The target is a haemolysin-type calcium binding-related domain-containing protein from Pseudomonas.

Target sequence: MTARASTAGNDTLTGSSTNDRLQGGKGNDLLQGGDGADIYVFAAGDGQDTINNFSATPDDTDVLSIEGISATNLWLSRDGNNLVIDVTGSDDRVTVKDWYLGSAQKIDVIQAGGASLYANAVDNLVNAMATFGAPAGGEINLTQSQREQLNTVIAANWH

Starting nanobody, numbered sequentially along the chain: QVQLVESGGGLVQPGGSLRLSCAASGFTFRDYVMTWVRQAPGKGPEWIADILGSRPLPRDDSTKGRFTISRDNAKNTLYLQMTSLKPEDTALYYCTALDVSDKDASDSPEYRGPGTQVTVSS

Here is the predicted structure of the unmutated complex.
């Protein structure tokens, strides 16, 4: 696994055809893993990053690792062809470009808080969260009943 | 038909080691995420580890690096290597299988084996 990291600024990190670990750090970064089994790392304070995860090798496992953030603090939505993951209570966001154009663009698993969300379950969360409307400015104001309903869907889909 | 059959459990002393096996048939083994789950009496299930393809997906659980998941796709077998066993590891250990090869198939069934008992006691 080849590690690639940046600390500040708006960067473009491009992986190789080998297995790469890409961490953009602070700033609004573009992460492109290429072929191979890649790990994209996103953490609190990283800003608004975009992942372009096209892979021609379907046997490889690509991972989005969301560090230091619980699955209950993630808001998943669809924006055009993209999957958007907002961190509630902040402006932090990770966008997976062209997720909805086909399987080659999809990340195989998203990890947060020690739990795993597989690609085939992502739309269960996107659809459930859409019933509550889009969060304003990265903040979500849910009633206790709405939070309990959402937490049930989260628990059913995160392993 | 789909079958998952666990083996390798038994009685072991604290500090000991065991290797559990889960033999799979009836599906394309390499296309499934495989998981080890344990359930102690009177407690809910605890997901120990997942493996997708050749990549183990670690969990933040009470085993804290004492247990290692692996698979042999040629033998259709999933393994759990357990070390430094403690009495609180006493549980029924079972494997599960979920087809994640079709990233658009949100209703894929999850299969579960009957489990193998691990008892850690002096």

All structures and binding outcomes described here are computed predictions, not measurements.

## Step 1: Asp99Leu

If Asp99Leu is applied to the starting binder, the initial template, predicted binding falls sharply. Asp99, in the binder's CDR3 loop, only grazes target Asn120, yet the leucine variant cannot be placed reliably on the target. So faint a contact does not explain the loss. The aspartate may help shape the loop in a way that a hydrophobic side chain cannot. The swap is dropped.

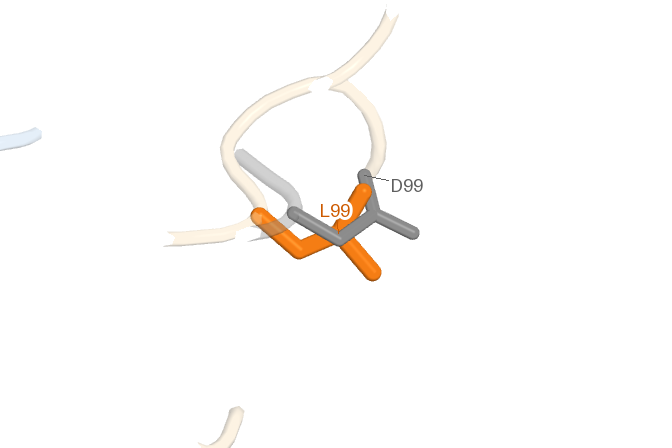
Asp99Leu, with the old side chain in gray and the new one in orange; target residues, blue in close-ups, are too distant to appear here. Here and below, any dashes link polar atoms that lie close in one sampled model; the discussion ignores those that don't recur across predictions.

## Step 2: Gly53Arg

With Gly53Arg, predicted affinity improves greatly over the template. Gly53 in CDR2 has no side chain and hardly reaches target Thr61. Arginine hydrogen-bonds to Thr61 and to the backbones of target Asp59 and Asp60, lies against Asp59, and forms a salt bridge with target Asp108. Elsewhere, binder Leu52, Arg59 and Leu98 gain packing against target Asp108, Gly114 and Tyr118, respectively.

A long, positively charged hydrogen-bond donor complements these acidic target loops, which probably explains the gain. This variant becomes the template.

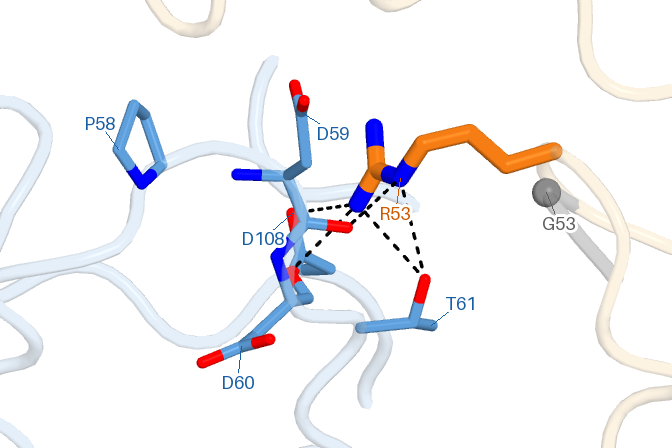
Gly53Arg with target Pro58, Asp59, Asp60, Thr61 and Asp108.

## Step 3: Leu52Asp, Arg55Tyr, Leu57Ile, Lys103Arg

Placed together in the template, Leu52Asp, Arg55Tyr, Leu57Ile and Lys103Arg seem highly unfavorable to modelled binding. In the template's CDR2, Leu52 rests on target Thr61 and Asp108, Arg55 on target Ala37 and Thr61, and Leu57 on target Val109. In CDR3, Lys103 pairs with target Asp108 and hydrogen-bonds to the target backbone at Ser103 and Lys106.

The variant yields no dependable complex and is discarded. An aspartate beside target Asp108 could be repelled, but the loss cannot be assigned to any one swap.

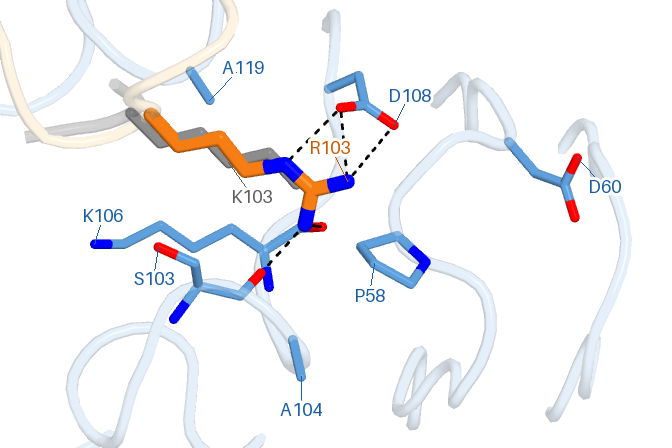
Lys103Arg with target residues including Ser103, Lys106, Asp108 and Ala119.

## Step 4: Val100Tyr

The swap Val100Tyr is made in the binder, and predicted binding is essentially unchanged. Val100 in CDR3 sits against target Tyr118. The larger tyrosine also covers target Asp108, Ala119 and Asn120, and hydrogen-bonds to the side chain and backbone of Asp108.

Binder Asp99 and Ser108 gain hydrogen bonds to target Asn120, while binder Ala105 loses its bond to that residue and binder Arg53 loses its bond to the backbone of target Asp59. These gains and losses may cancel. The template keeps valine.

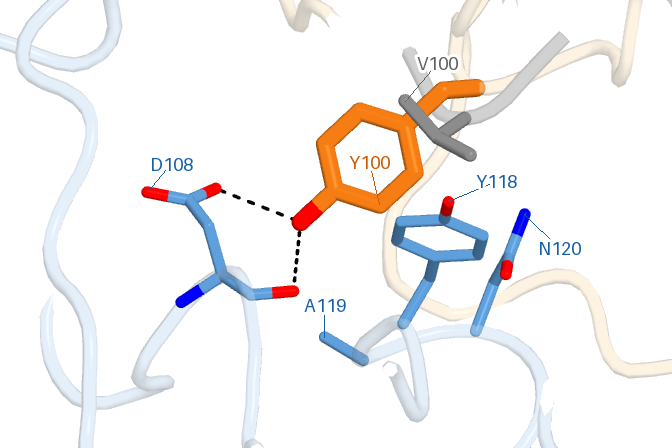
Val100Tyr with target Asp108, Tyr118, Ala119 and Asn120.

## Step 5: Ser108Asn

Ser108Asn versus the template is a tie in predicted binding. At this CDR3 position, both small polar side chains merely brush target Asn120, so the amide seems to add little here. A new hydrogen bond from the backbone of binder Asp99 to Asn120 brings no evident benefit, and the swap is not adopted.

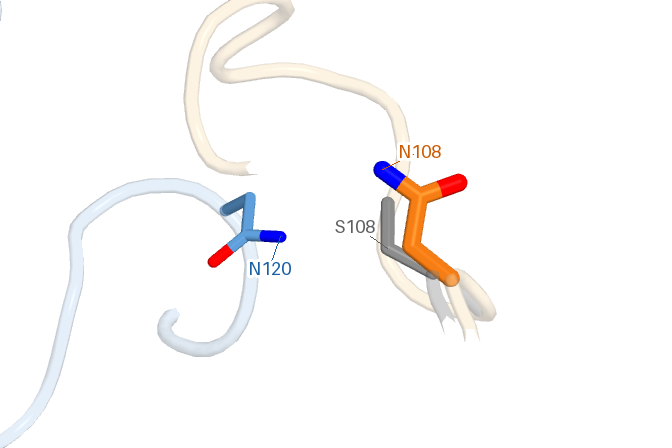
Ser108Asn with target Asn120.

## Step 6: Arg59Leu

The Arg59Leu variant is predicted to bind the target less strongly than the template does. Arg59 in CDR2 hydrogen-bonds to target Ser116 and to the backbones of target Gly114 and His159. Leucine lies against target Gly114 and Ala115, but its side chain has no donors.

Binder Pro58 also loses its contacts with target Val63 and Gln111, and binder Leu52 its packing against target Asp108, although binder Asp99 gains a backbone bond to target Asn120. The arginine's polar contacts plausibly help seat the whole of CDR2. Arg59 stays.

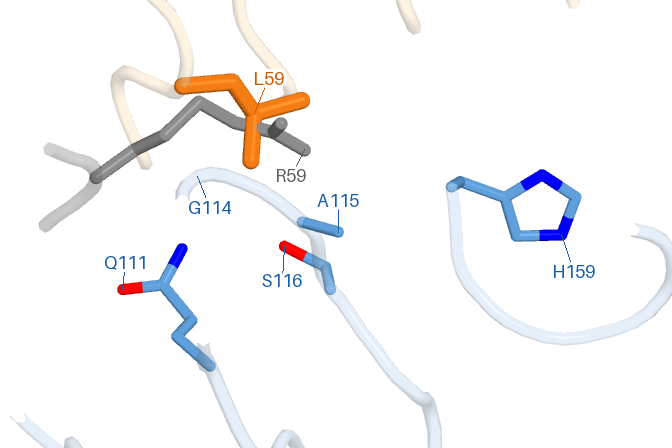
Arg59Leu with target Gln111, Gly114, Ala115, Ser116 and His159.

## Step 7: Asp102Asn

If Asp102Asn is applied to the binder, binding is expected to stay flat. This CDR3 residue has only glancing contact with target Asn120 as either acid or amide, suggesting that its charge matters little. The template is unchanged.

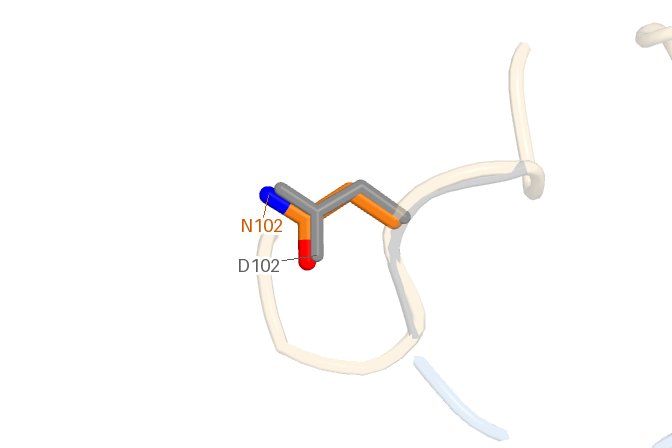
Asp102Asn, with no target residue near enough to be drawn.

## Step 8: Arg55Ala, Leu98Ile, Val100Tyr

With Arg55Ala, Leu98Ile and Val100Tyr, computed affinity improves over the template. In CDR2, Ala55 gives up the arginine's packing against target Ala37 and Thr61, leaving a faint touch on Thr61. In CDR3, Ile98 keeps the leucine's contact with target Tyr118 and adds target His159. Tyr100 again hydrogen-bonds to target Asp108 and spreads across Tyr118, Ala119 and Asn120.

Binder Asp99 and Ser108 gain hydrogen bonds to target Asn120. Binder Arg53 loses its bonds to the target backbone at Asp59 and Asp60, as does binder Lys103 at target Lys106.

Since Val100Tyr alone is neutral, the gain appears to need at least one of the other swaps, perhaps through a closer fit around target Tyr118 and His159. All three enter the template.

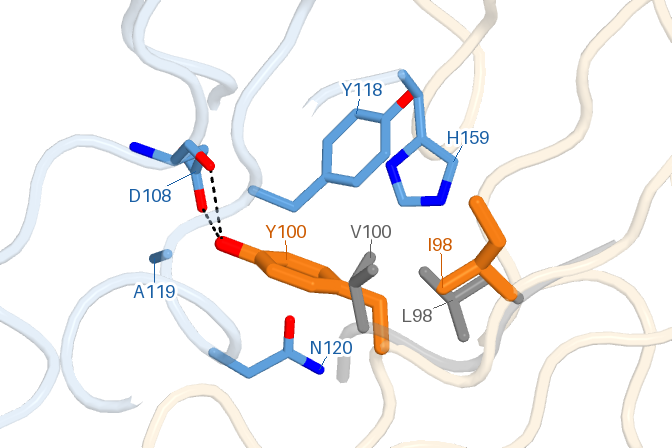
Val100Tyr and Leu98Ile with target Asp108, Tyr118, Ala119, Asn120 and His159.

## Step 9: Arg53His, Tyr100Val, Asp102Pro, Glu110Asn

It seems that Arg53His, Tyr100Val, Asp102Pro and Glu110Asn are together very unfavorable to predicted binding. In the template, Arg53 and Tyr100 both engage target Asp108, Glu110 in CDR3 hydrogen-bonds to target His159, and Asp102 skims target Asn120. No trustworthy bound arrangement emerges for the variant.

Histidine is shorter than arginine and mostly uncharged, so it is unlikely to keep the salt bridge, and proline could distort CDR3. Neither effect is isolated, and the set is dropped.

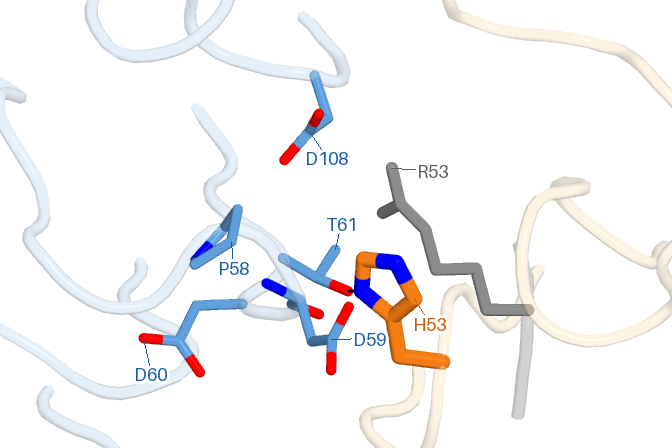
Arg53His with target Pro58, Asp59, Asp60, Thr61 and Asp108.

## Step 10: Asp107Asn

The binder receives Asp107Asn, with no appreciable change in modelled binding. Asp107 in CDR3 has no lasting contact with the target, and asparagine only just reaches target Asn120. As at binder position 102, a peripheral negative charge appears dispensable. The template keeps aspartate.

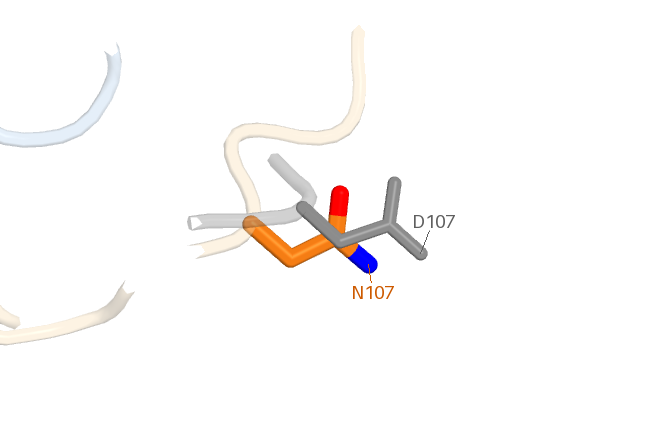
Asp107Asn, with no target residue close enough to show.

## Step 11: Ala105Gly

Between Ala105Gly and the template, neither has the advantage in predicted binding. This CDR3 position stays at the fringe of target Asn120 with or without its methyl group. Binder Lys103 regains its bond to the backbone of target Lys106 and packs against target Asp108, while binder Asp104 settles against target Ser103. These adjustments seem too minor to matter, and the swap is not adopted.

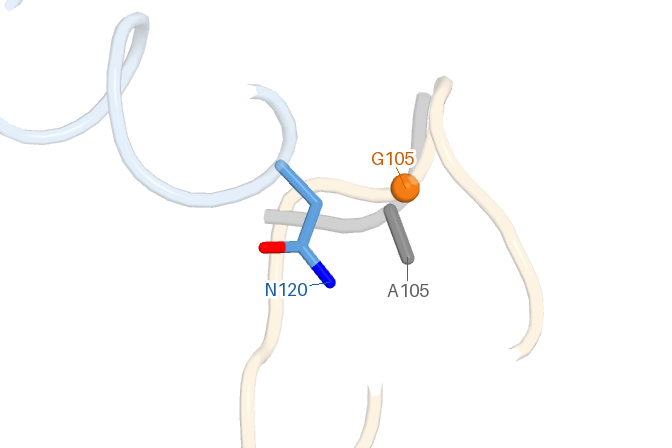
Ala105Gly with target Asn120.

## Step 12: Asp50Leu

The Asp50Leu variant is expected to bind far less strongly than the template. Asp50 in CDR2 hydrogen-bonds to Ser116 and Tyr118 on a target strand, whereas the variant has no well-defined position on the target. Leucine is similar in size but cannot accept bonds from these hydroxyl groups, and probably leaves them without a partner in the interface. Asp50 is retained.

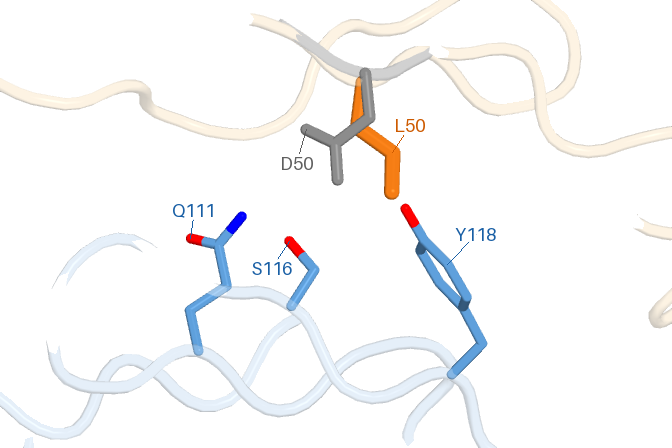
Asp50Leu, with the variant laid onto the template's pose, beside target Gln111, Ser116 and Tyr118.

## Step 13: Leu57Pro, Ile98Leu, Lys103Arg, Ser108Gly

If Leu57Pro, Ile98Leu, Lys103Arg and Ser108Gly are applied, predicted binding drops steeply. In the template, Leu57 contacts target Val109, Ile98 contacts target Tyr118 and His159, Lys103 forms a salt bridge with target Asp108, and Ser108 hydrogen-bonds to target Asn120. The variant's modelled complex is too uncertain for its contacts to be read.

Proline could strain CDR2, and glycine could loosen CDR3. Lys103Arg also features in the loss at step 3, hinting that its bulkier tip fits poorly, but both cases involve other swaps. The template stands.

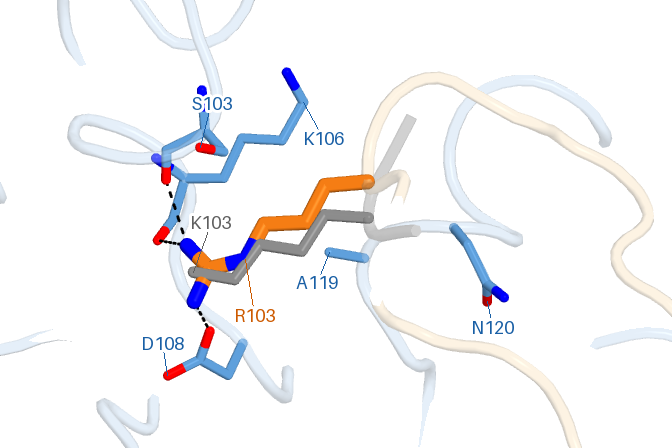
Lys103Arg with target Ser103, Lys106, Asp108, Ala119 and Asn120.

## Step 14: Asp31Lys, Tyr32Phe, Ala105Gly, Ser108Asn

With Asp31Lys, Tyr32Phe, Ala105Gly and Ser108Asn, predicted affinity rises above that of the template. CDR1 positions 31 and 32 make no persistent target contact before or after, and binder position 105 still only grazes target Asn120. Binder Asn108 replaces the serine's hydrogen bond to Asn120 with one to that residue's backbone, and also packs against it. Binder Arg53 and Lys103 regain bonds to the target backbone at Asp59 and Lys106, respectively, and Lys103 adds packing against target Asp108.

Ala105Gly and Ser108Asn are each neutral in their single tests, so the benefit may depend on context or on the CDR1 swaps. Lys31, for example, might favor the acidic target from a distance. All four are carried forward.

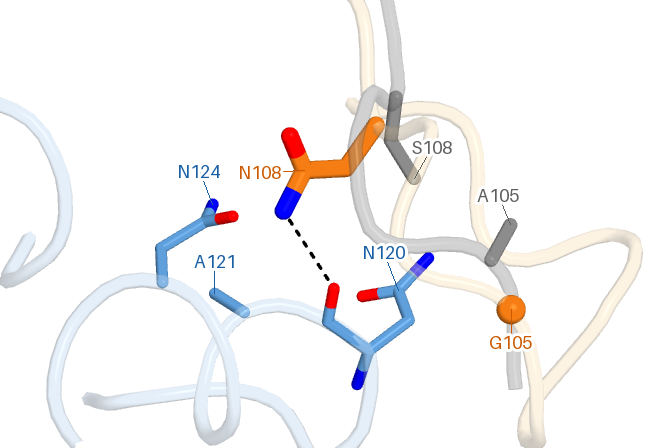
Ser108Asn and Ala105Gly with target Asn120, Ala121 and Asn124.

## Step 15: Phe32Tyr, Tyr100Val, Asn108Ser

Placed in the template, Phe32Tyr, Tyr100Val and Asn108Ser appear strongly unfavorable to computed binding. Binder position 32 still lacks a stable target contact. Binder Val100 touches target Tyr118 and Asn120 but loses the tyrosine's contacts with target Asp108 and Ala119. Binder Ser108 hydrogen-bonds to Asn120 without the asparagine's packing or its bond to the backbone. Binder Lys103 also loses packing against target Asp108, and binder Asp104 lets go of target Ser103.

Valine and serine match their larger counterparts in steps 4 and 5, so the size of this loss suggests that the CDR3 positions depend on one another and on the surrounding sequence. The swaps are not kept.

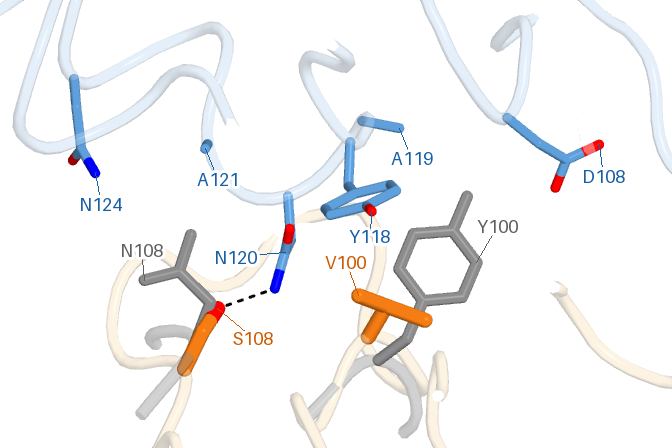
Tyr100Val and Asn108Ser with target Asp108, Tyr118, Ala119, Asn120, Ala121 and Asn124.

## What the predictions favor

The best design is the template from step 14, which is predicted to bind far better than the start through a confidently modelled interface. It carries Asp31Lys, Tyr32Phe, Gly53Arg, Arg55Ala, Leu98Ile, Val100Tyr, Ala105Gly and Ser108Asn.

Final sequence: QVQLVESGGGLVQPGGSLRLSCAASGFTFRKFVMTWVRQAPGKGPEWIADILRSAPLPRDDSTKGRFTISRDNAKNTLYLQMTSLKPEDTALYYCTAIDYSDKDGSDNPEYRGPGTQVTVSS

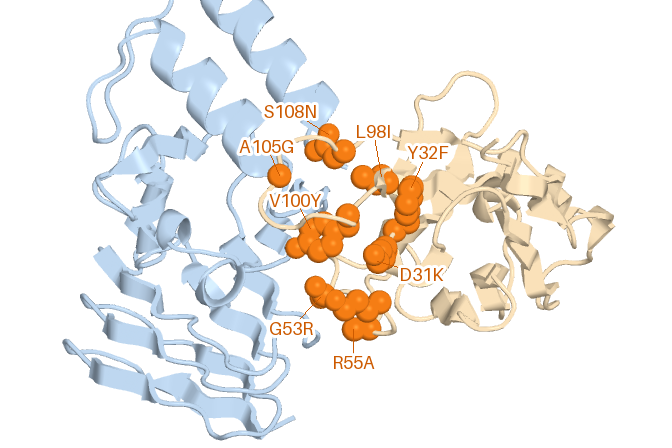
The final complex, with the target in pale blue, the binder in pale orange and side chains that differ from the start as orange spheres.

The predictions favor positive charge aimed at the target's acidic loops around Asp59 and Asp108. Binder Arg53, the only swap to improve predicted binding on its own, supplies this together with Lys103. Near target Ser116, they favor hydrogen-bonding side chains, namely aspartate at binder position 50 and arginine at 59.

Target Tyr118 is covered by hydrophobic and aromatic groups from binder Val33, Ile98 and Tyr100, and target Asn120 meets binder Tyr100 and Asn108. The swaps at 98, 100 and 108 show a benefit only within combinations. Binder Leu52, Leu57 and Pro58 add nonpolar packing, and binder Asp104 pairs with target Lys106, though none is tested alone.

The predictions disfavor leucine at binder positions 50, 59 and 99, even though Asp99 has little target contact when tested. Combinations that put proline in the loops or arginine at 103 also fare poorly, with the cause unresolved. Removing the peripheral charge at binder position 102 or 107 with asparagine makes little predicted difference.